# Nanobody recognition of a bacterial TrpR-like protein

The target is a bacterial TrpR-like protein: MVKIGKKEKNGELYKAILQLKDEQECYDFFQDLCTVSELRSMEQRFEVASLLDDGMIYNDILERTGASSATISRVNRSLSYGTGAYEKLFRRIKRKQDDEPV

The starting nanobody is: EVQLLESGGGEVQPGGSLRLSCAASGFPFRLYSMSWYRQAPGKQREWVSVIRAGGKTKYAESVKGRFTISRDNAKNTLYLQMSSLRAEDTAVYYCVRLGGLFSYISPNSYAYWGQGTLVTVKP

Predicted structure:
């Protein structure tokens, strides 16, 4: 059995996530999958990413979220130098909200 | 505790102007996107305008060019300057603190709403 230096993706997890039908199902799934600490950390990192994408400076993000400067810096690296997934998702979400004002 | 208190509503003739204010407390106002919504009698709530934490603004087409949203972060106050008012602008106007990314224009269950202030445009 060969161990790879990069994490190998488990396609079953991502396929299962794509079957979740609404926000409540997502929340229930992640509550069962994650510890409370893991869930809170993921929620915080996502909020930090969205605020960084909006152009908020580190001190303001800390004040709003309570995230450490180390956490904010790590998320910023992922936003700037990661897979591009954050940017694609944020543009998609913001475009939908722009297209049909309610 | 989050509080949003609207004021400045009243009765005005067509073509007139009003300035609405929303006093905010209980949260770091400068760090939140804020919005105005309105609801006319018998109609659904309607988005009017948004101002993001960074200052960028957007307007519903029905009010573009006539309404101006602004904020004073030192006074924790949101404003809506309304001009060239029409009968169809008659509504209760609500100050809204938006909940996050998914509430950029439309509020979600995490938004906080004020009590509203009535604007009546009469002949």
């Amino acid at each position: 059995m060969v161990k790879i230096g990069k994490k190998e993706k488990n396609g079953e997890l991502y396929k299962a996530i794509l079957q979740l039908k609404d926000e409540q199902e997502c929340y229930d799934f992640f509550q069962d999958l994650c510890t409370v600490s893991e869930l809170r950390s993921m929620e915080q990192r996502f909020e930090v990413a969205s605020l960084l994408d909006d152009g908020m400076i580190y001190n303001d993000i800390l004040e709003r979220t309570g995230a450490s400067s180390a956490t904010i810096s790590r998320v910023n690296r992922s936003l700037s130098y990661g897979t591009g997934a954050y940017e694609k998702l944020f543009r998609r979400i913001k475009r939908k909200q722009d297209d049909e004002p309610v | 505790e989050v509080q949003l208190l609207e004021s400045g509503g009243g009765e005005v003739q067509p073509g007139g102007s009003l300035r609405l204010s929303c006093a905010a407390s209980g949260f770091p106002f400068r760090l939140y996107s804020m919005s105005w919504y309105r609801q006319a009698p018998g109609k659904q709530r309607e988005w009017v305008s948004v101002i993001r934490a960074g200052g960028k603004t957007k307007y519903a087409e029905s009010v573009k060019g006539r309404f101006t949203i602004s904020r004073d972060n030192a006074k924790n106050t949101l404003y809506l300057q309304m001009s060239s008012l029409r009968a169809e602008d008659t509504a209760v106007y609500y100050c809204v603190r938006l909940g996050g990314l998914f509430s950029y224009i439309s509020p979600n269950s995490y938004a906080y709403w004020g009590q509203g202030t009535l604007v009546t445009v009469k002949p």

All structures and effects on binding described here are computational predictions, not measurements.

## The binding loops and their charged surroundings

The first variant is Ile105Val, in the binder's CDR3, where isoleucine rests against target Gln97 and hydrogen-bonds to it through the backbone. It ranks level with the starting design, which is retained. Valine loses the hydrogen bond but touches both target Gln97 and Val102, perhaps an even trade.

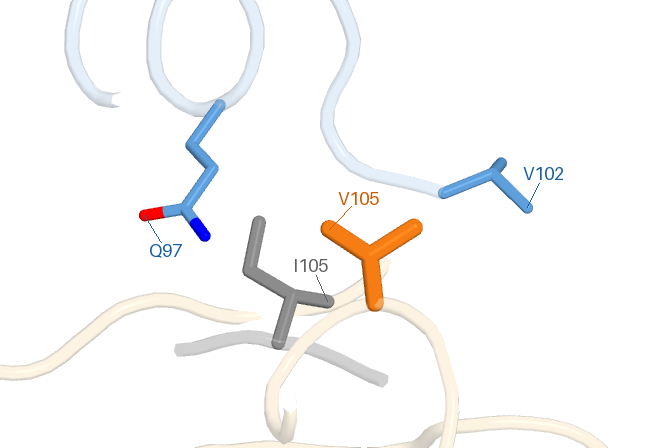
Ile105Val near target Gln97 and Val102, with the old binder overlaid on the new pose, the old side chain gray, the new one orange and target residues blue. Each close-up shows one of several predicted models, with close polar atoms joined by dashes; the discussion ignores those that don't recur across predictions.

Tyr32Arg+Arg52Ile replaces a CDR1 ring lying against target Arg64 and a CDR2 arginine that pairs with target Asp54 near Lys94. The variant underperforms in silico. It cannot be placed reliably on the target, so charge repulsion at Arg64 and a lost salt bridge are only conjectures.

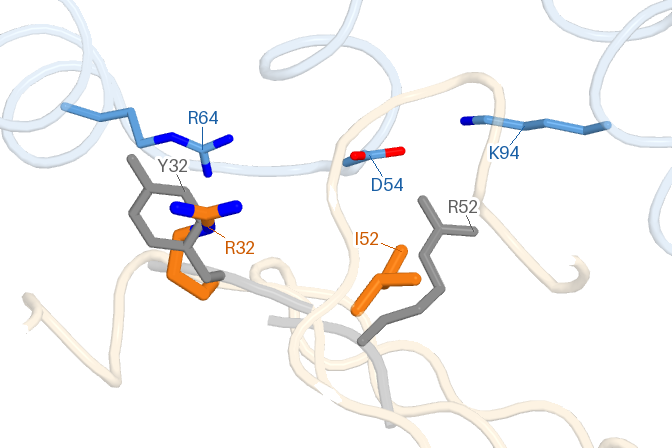
Tyr32Arg+Arg52Ile with target Asp54, Arg64 and Lys94.

Pro28Lys changes a CDR1 proline that only grazes target Glu63. This variant ranks higher and becomes the best design so far. Lysine lies along Glu63 and forms a salt bridge with it, while binder Ala53 gains contact with target Met56. Binder Arg30 already pairs with target Asp60 and Glu63, so this acidic patch probably has room for more positive charge.

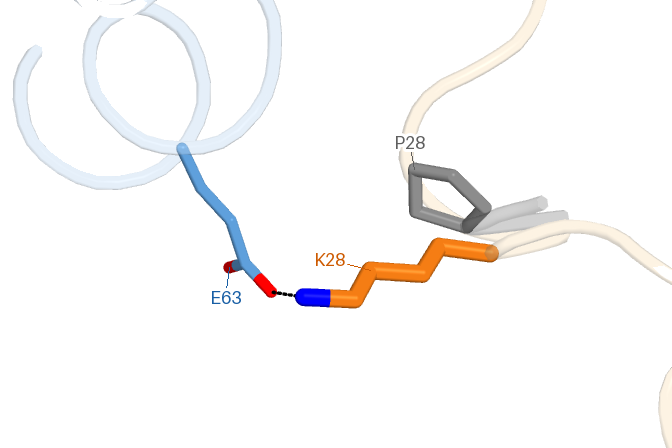
Pro28Lys beside target Glu63.

Lys58Arg+Gly99Asn alters a CDR2 lysine paired with target Asp98 and a CDR3 glycine whose backbone hydrogen-bonds to target Arg64. The pair outperforms the best design so far in silico, and both are carried forward. Those bonds persist, and Arg58 adds a hydrogen bond to the backbone of target Lys94. Binder Gly54 also bonds backbone to backbone with target Asp54, and binder Tyr104 meets target Lys94. Arginine's extra hydrogen-bond donors may help, but neither substitution can be credited alone.

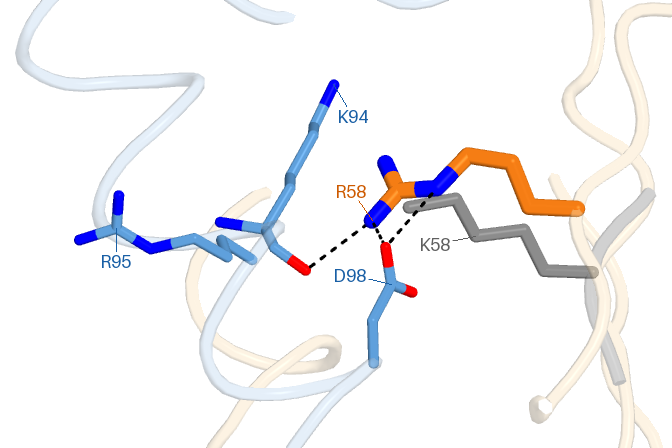
Lys58Arg with target Lys94, Arg95 and Asp98.

## Around target Asp54, Arg64 and Lys94

In Tyr32Phe+Phe102Leu+Tyr104His, the original rings contact target Arg64, Ile93, and Lys94 and Gln97, respectively; Tyr104 also hydrogen-bonds to target Asp54. The combination ranks lower. Phe32 still meets Arg64, but Leu102 has no lasting partner and His104 keeps only Gln97. The lost packing may outweigh a new hydrogen bond between binder Tyr110 and target Glu23.

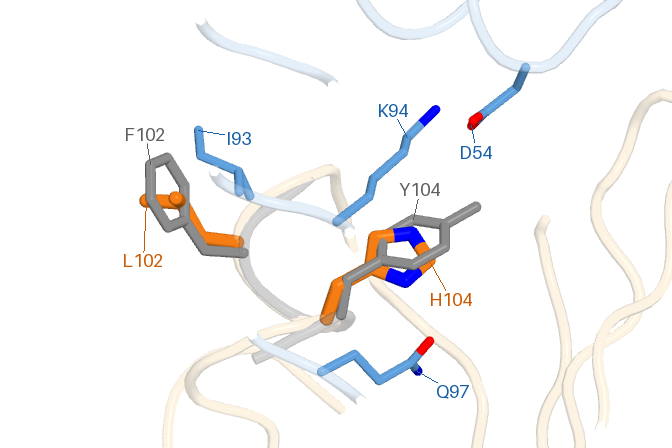
Phe102Leu+Tyr104His with target Asp54, Ile93, Lys94 and Gln97.

Tyr32Glu+Arg52Lys exchanges the ring on target Arg64 and the arginine now lying against target Asp54 and Lys94. In silico, it underperforms. Glu32 forms a salt bridge with target Arg64, and Lys52 with target Asp98, but the binder loses its packing on target Met56 and the Gly54 backbone bond. New charge pairs apparently need not make up for a poorer fit nearby.

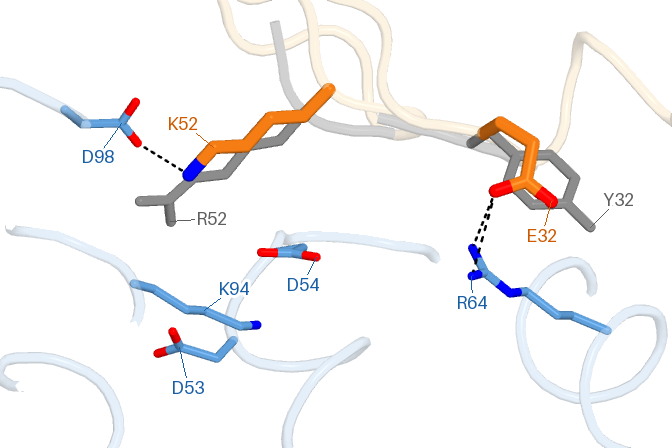
Tyr32Glu+Arg52Lys with target Asp54, Arg64, Lys94 and Asp98.

Ser35Thr+Arg58Gly changes a serine just within reach of target Gln97 and the arginine bonded to target Lys94 and Asp98. The ranking is essentially unchanged, and neither is adopted. Both new residues lack steady contacts, but the binder shifts: Arg52 pairs with target Asp54, and binder Lys56 engages target Asp53 and Asp54. These gains may offset the missing arginine.

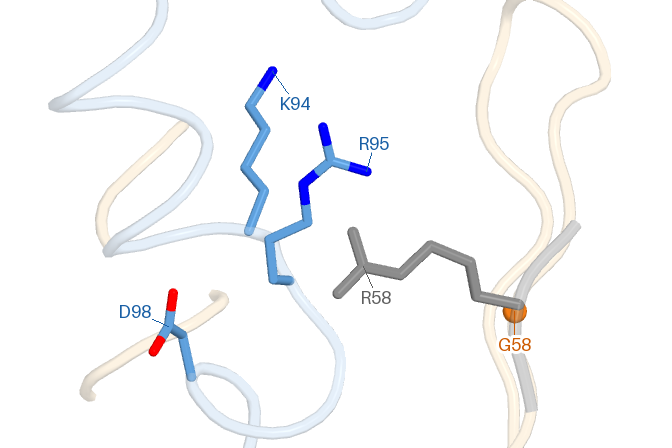
Arg58Gly with target Lys94, Arg95 and Asp98.

Val50Thr+Asn99Gln+Tyr104Trp replaces a valine grazing target Gln97, the asparagine whose backbone bonds to target Arg64, and the tyrosine spanning target Asp54, Lys94 and Gln97. It ranks below the best design so far. Thr50 hydrogen-bonds to Gln97 and Gln99 keeps the backbone bond, but Trp104 touches only Gln97. Binder Ile105 leaves target Ile93 and Lys96, suggesting that the larger ring may disturb the loop.

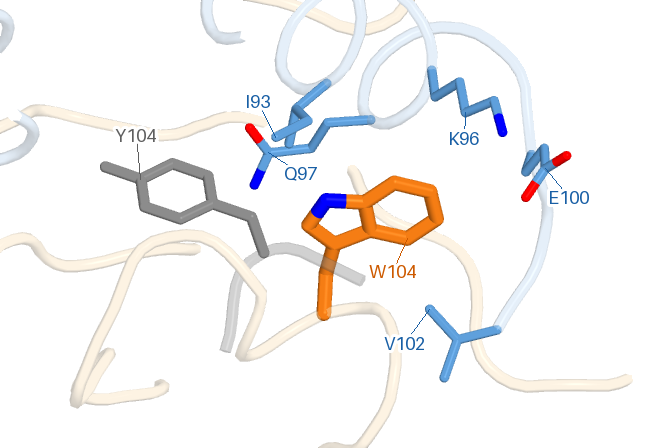
Tyr104Trp near target Ile93, Lys96 and Gln97, with the old binder overlaid on the new pose.

Lys28Pro+Arg58Lys restores the starting residues at positions that form salt bridges with target Glu63 and Asp98. The reversion ranks lower. Lys58 keeps its bridge but lacks the bond to the target Lys94 backbone, while Pro28 disengages. Losing the Glu63 pairing probably contributes, given the earlier benefit of Pro28Lys alone.

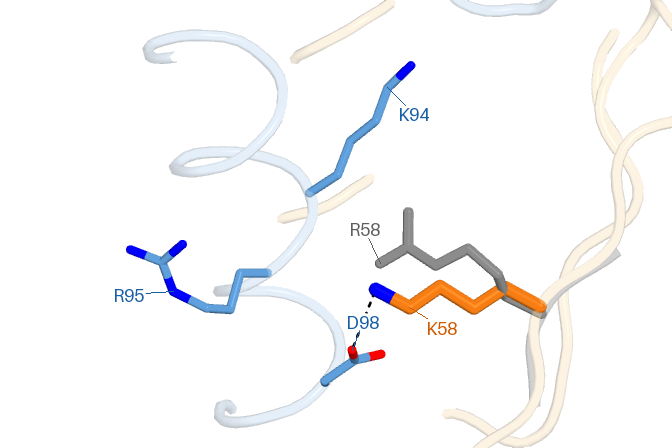
Arg58Lys with target Lys94, Arg95 and Asp98.

## Nonpolar contacts and their neighbors

Leu31Val+Pro107Arg alters a CDR1 leucine nestled among target Met56, Asp60, Glu63 and Arg64, and a CDR3 proline against target Val102. This variant ranks far lower. Val31 keeps the backbone bond to Arg64 but no longer reaches Glu63, and Arg107 merely brushes target Glu100. Binder Ala53 also leaves Met56, so looser packing around the shorter valine is one plausible cause.

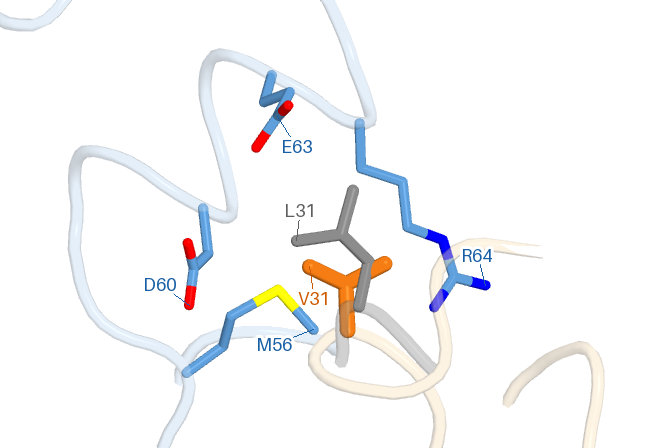
Leu31Val with target Met56, Asp60, Glu63 and Arg64.

Pro107Asn changes only the proline on target Val102. It ranks about the same and is not kept. Asparagine makes no steady contact, and binder Arg52 and Lys56 gain interactions around target Asp54 as others lapse. The proline contact thus seems dispensable, which points to Val31 or the introduced arginine in the preceding variant.

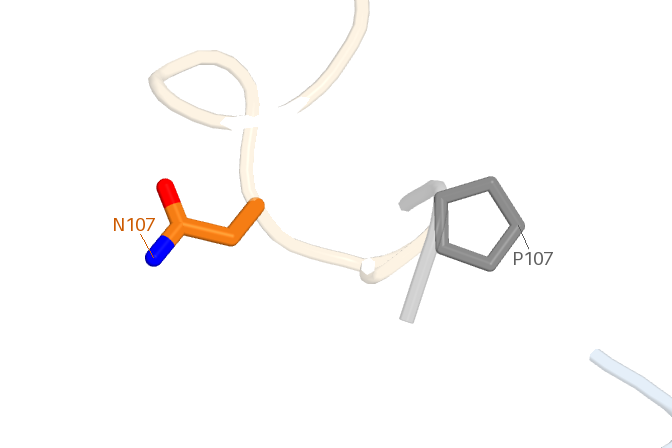
Pro107Asn, with the old binder overlaid on the new pose and no target residue close enough to draw.

Gly54Asn+Leu101Ser replaces the glycine bonded to the target Asp54 backbone and a CDR3 leucine seated among target Phe46, Phe90, Ile93 and Lys94. It underperforms in silico. The binder moves, Asn54 loses contact, and Ser101 hydrogen-bonds to target Asp54. Although binder Phe102 now reaches target Phe46 and Ser50, a small polar serine is probably a poor substitute in this largely hydrophobic site.

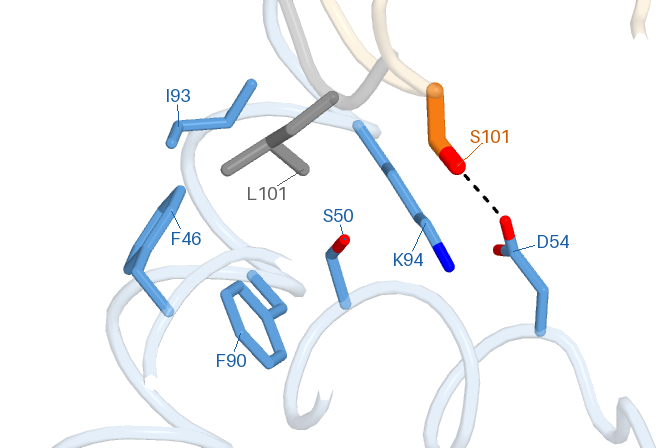
Leu101Ser with target Phe46, Asp54, Phe90, Ile93 and Lys94.

Leu101Trp, alone, enlarges the side chain in that same cluster. It ranks much lower. Tryptophan touches target Phe46, Ser50 and Ile93 but not Phe90 or Lys94, and binder Phe102 loses target Ile93. The site appears to select for shape as well as hydrophobicity.

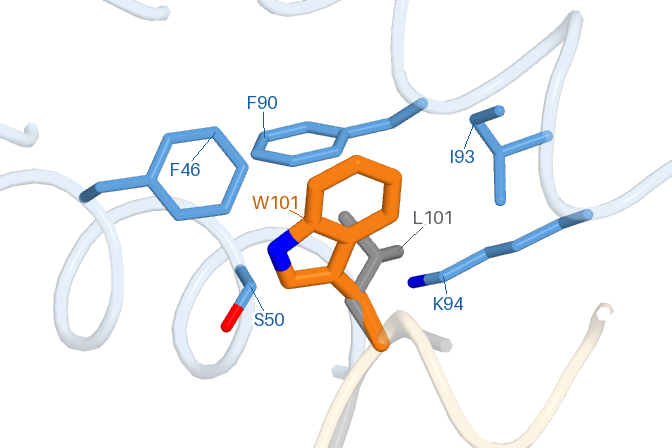
Leu101Trp with target Phe46, Ser50, Phe90, Ile93 and Lys94.

Val50Leu+Arg52Asp+Asn99Trp changes the valine near target Gln97, the arginine against target Asp54 and Lys94, and the asparagine bonded to target Arg64. A lower ranking follows. Leu50 remains peripheral and Trp99 preserves the backbone bond, whereas Asp52 sets a negative charge against target Asp54. Repulsion between these carboxylates is a likely contributor.

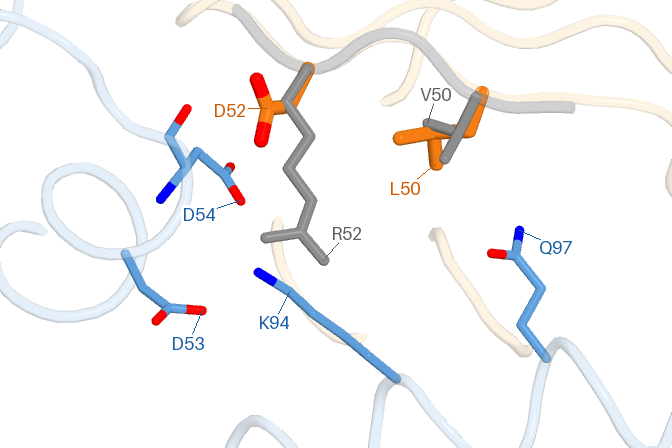
Val50Leu+Arg52Asp with target Asp53, Asp54, Lys94 and Gln97.

## The target's C-terminal segment and adjoining helices

Thr57Ile+Phe102Arg+Ser109Asp replaces the phenylalanine on target Ile93, along with a threonine and a serine that have no steady partners. It outperforms the best design so far by a wide margin in silico, and all three are carried forward. Arg102 forms a salt bridge with target Glu100, lies against Gln97, and hydrogen-bonds to the backbones of target Gln97 and Pro101. Binder Gln44, in the framework, also meets Pro101. Arginine's reach and charge plausibly suit this acidic tail, although Ile57 and Asp109, still without steady contacts, could contribute indirectly.

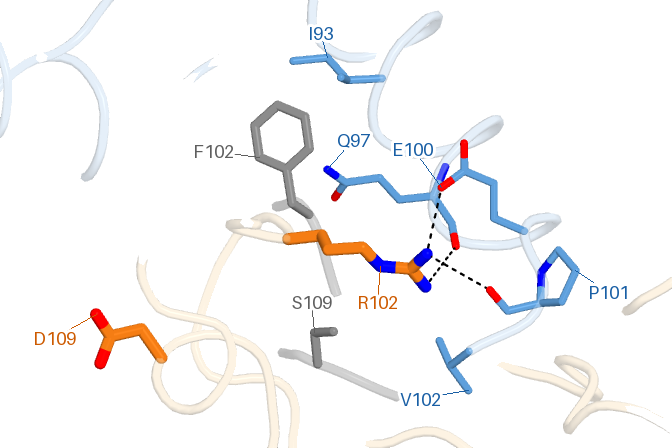
Phe102Arg+Ser109Asp with target Ile93, Gln97, Glu100, Pro101 and Val102.

Arg30Leu+Tyr32Trp+Gly100Tyr alters the arginine paired with target Asp60 and Glu63, the tyrosine on target Arg64, and a glycine that skims Arg64. The result ranks far lower. Trp32 holds its contact and Tyr100 reaches target Phe46, Glu47 and Ser50, but Leu30 only brushes Asp60. The lost salt bridges may matter more than the added aromatic surface.

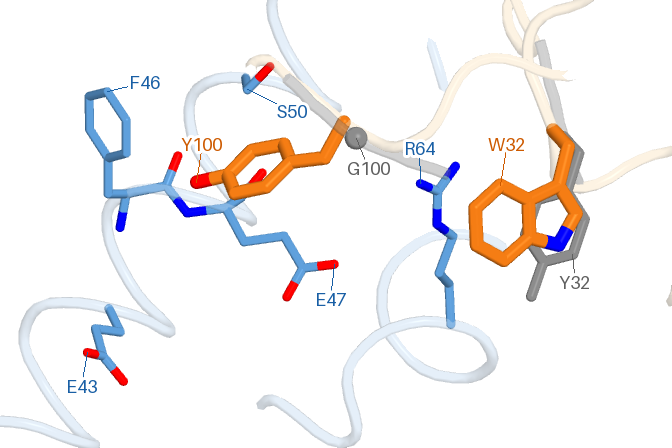
Tyr32Trp+Gly100Tyr with target Phe46, Glu47, Ser50 and Arg64.

Ser33Tyr+Ile105Tyr replaces a serine at the edge of target Asp54 and an isoleucine that now rests on target Glu23, Gln24 and Tyr27. It underperforms heavily in silico. Tyr33 hydrogen-bonds to Asp54, while Tyr105 sits instead at target Ile93 and Lys96. Binder Gln44 and Arg45 release the target's tail, suggesting that the bulkier rings interfere with framework contact.

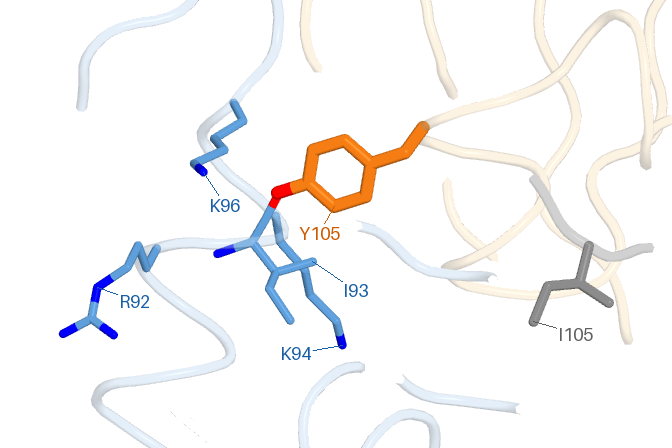
Ile105Tyr near target Arg92, Ile93, Lys94 and Lys96, with the old binder overlaid on the new pose.

Ser33Lys+Arg52Tyr+Gly55Thr centers on target Asp54, which the serine and glycine graze; the arginine forms salt bridges with it and with target Asp98. The variant ranks well below the best design so far. In a shifted pose, Lys33 pairs with Asp54, Tyr52 leans on it and Thr55 stays marginal. The bridge to Asp98 and framework contacts with the tail disappear, which may explain the large drop.

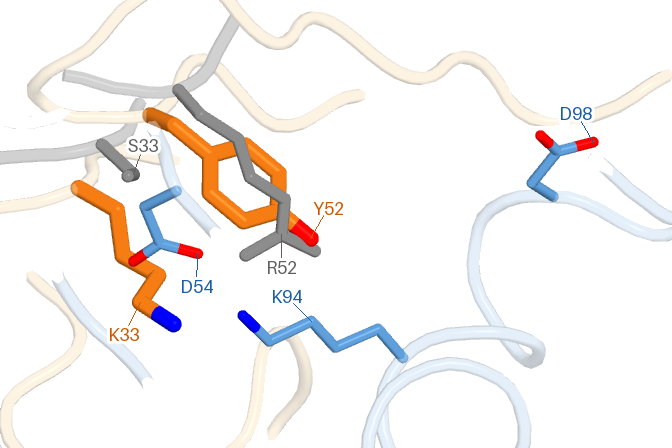
Ser33Lys+Arg52Tyr with target Asp54, Lys94 and Asp98.

Arg102Tyr+Ser103Asp changes the arginine holding target Gln97, Glu100 and Pro101, and a serine hydrogen-bonded to target Glu23. Its ranking is sharply lower. The binder repositions, with Tyr102 on target Ile93 and Asp103 bonded backbone to backbone with target Lys94, and binder Tyr37, Gln44 and Arg45 lose interactions with the tail. This fits a role for Arg102 in securing the tail, without isolating it.

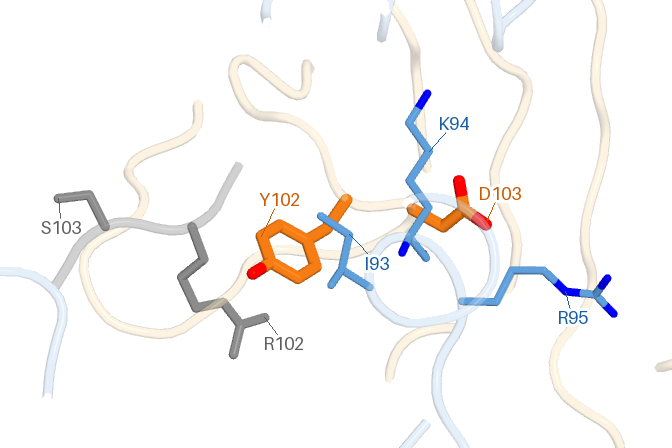
Arg102Tyr+Ser103Asp with target Ile93, Lys94 and Arg95.

## The interface as a whole

The best design overall carries Pro28Lys+Thr57Ile+Lys58Arg+Gly99Asn+Phe102Arg+Ser109Asp. It ranks far above the start, with a confidently predicted interface.

Its sequence is: EVQLLESGGGEVQPGGSLRLSCAASGFKFRLYSMSWYRQAPGKQREWVSVIRAGGKIRYAESVKGRFTISRDNAKNTLYLQMSSLRAEDTAVYYCVRLNGLRSYISPNDYAYWGQGTLVTVKP

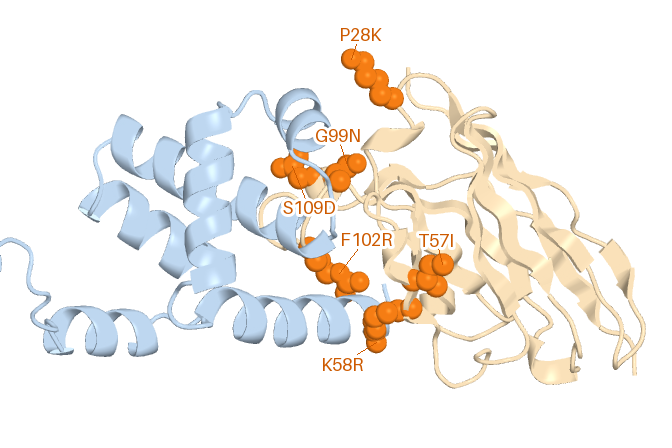
The final complex, with the target pale blue, the binder pale orange and side chains that differ from the start as orange spheres.

The predictions favor long, positively charged binder side chains facing the target's acidic patches: Lys28 at Glu63, Arg30 at Asp60 and Glu63, Arg52 between Asp54 and Asp98, and Arg102 at Glu100. Only the benefit of Lys28 is shown in isolation. Binder Arg58 also pairs with target Asp98 but appears replaceable, and binder position 99 bonds through its backbone with every residue tried.

For packing, they favor medium-sized aliphatic side chains: Leu31 beside target Glu63 and Arg64, Leu101 against target Phe46, and Ile105 by target Tyr27. Binder Tyr32 covers target Arg64, while framework residues Tyr37, Gln44, Arg45 and Trp113 hold the target's terminal Pro101 and Val102.

The clearest thing to avoid is tryptophan at binder position 101. Combined substitutions also argue against serine there, against replacing Arg30, Leu31, Tyr32, Arg52 or Arg102, and against new contacts that come at the expense of the framework's hold on the tail.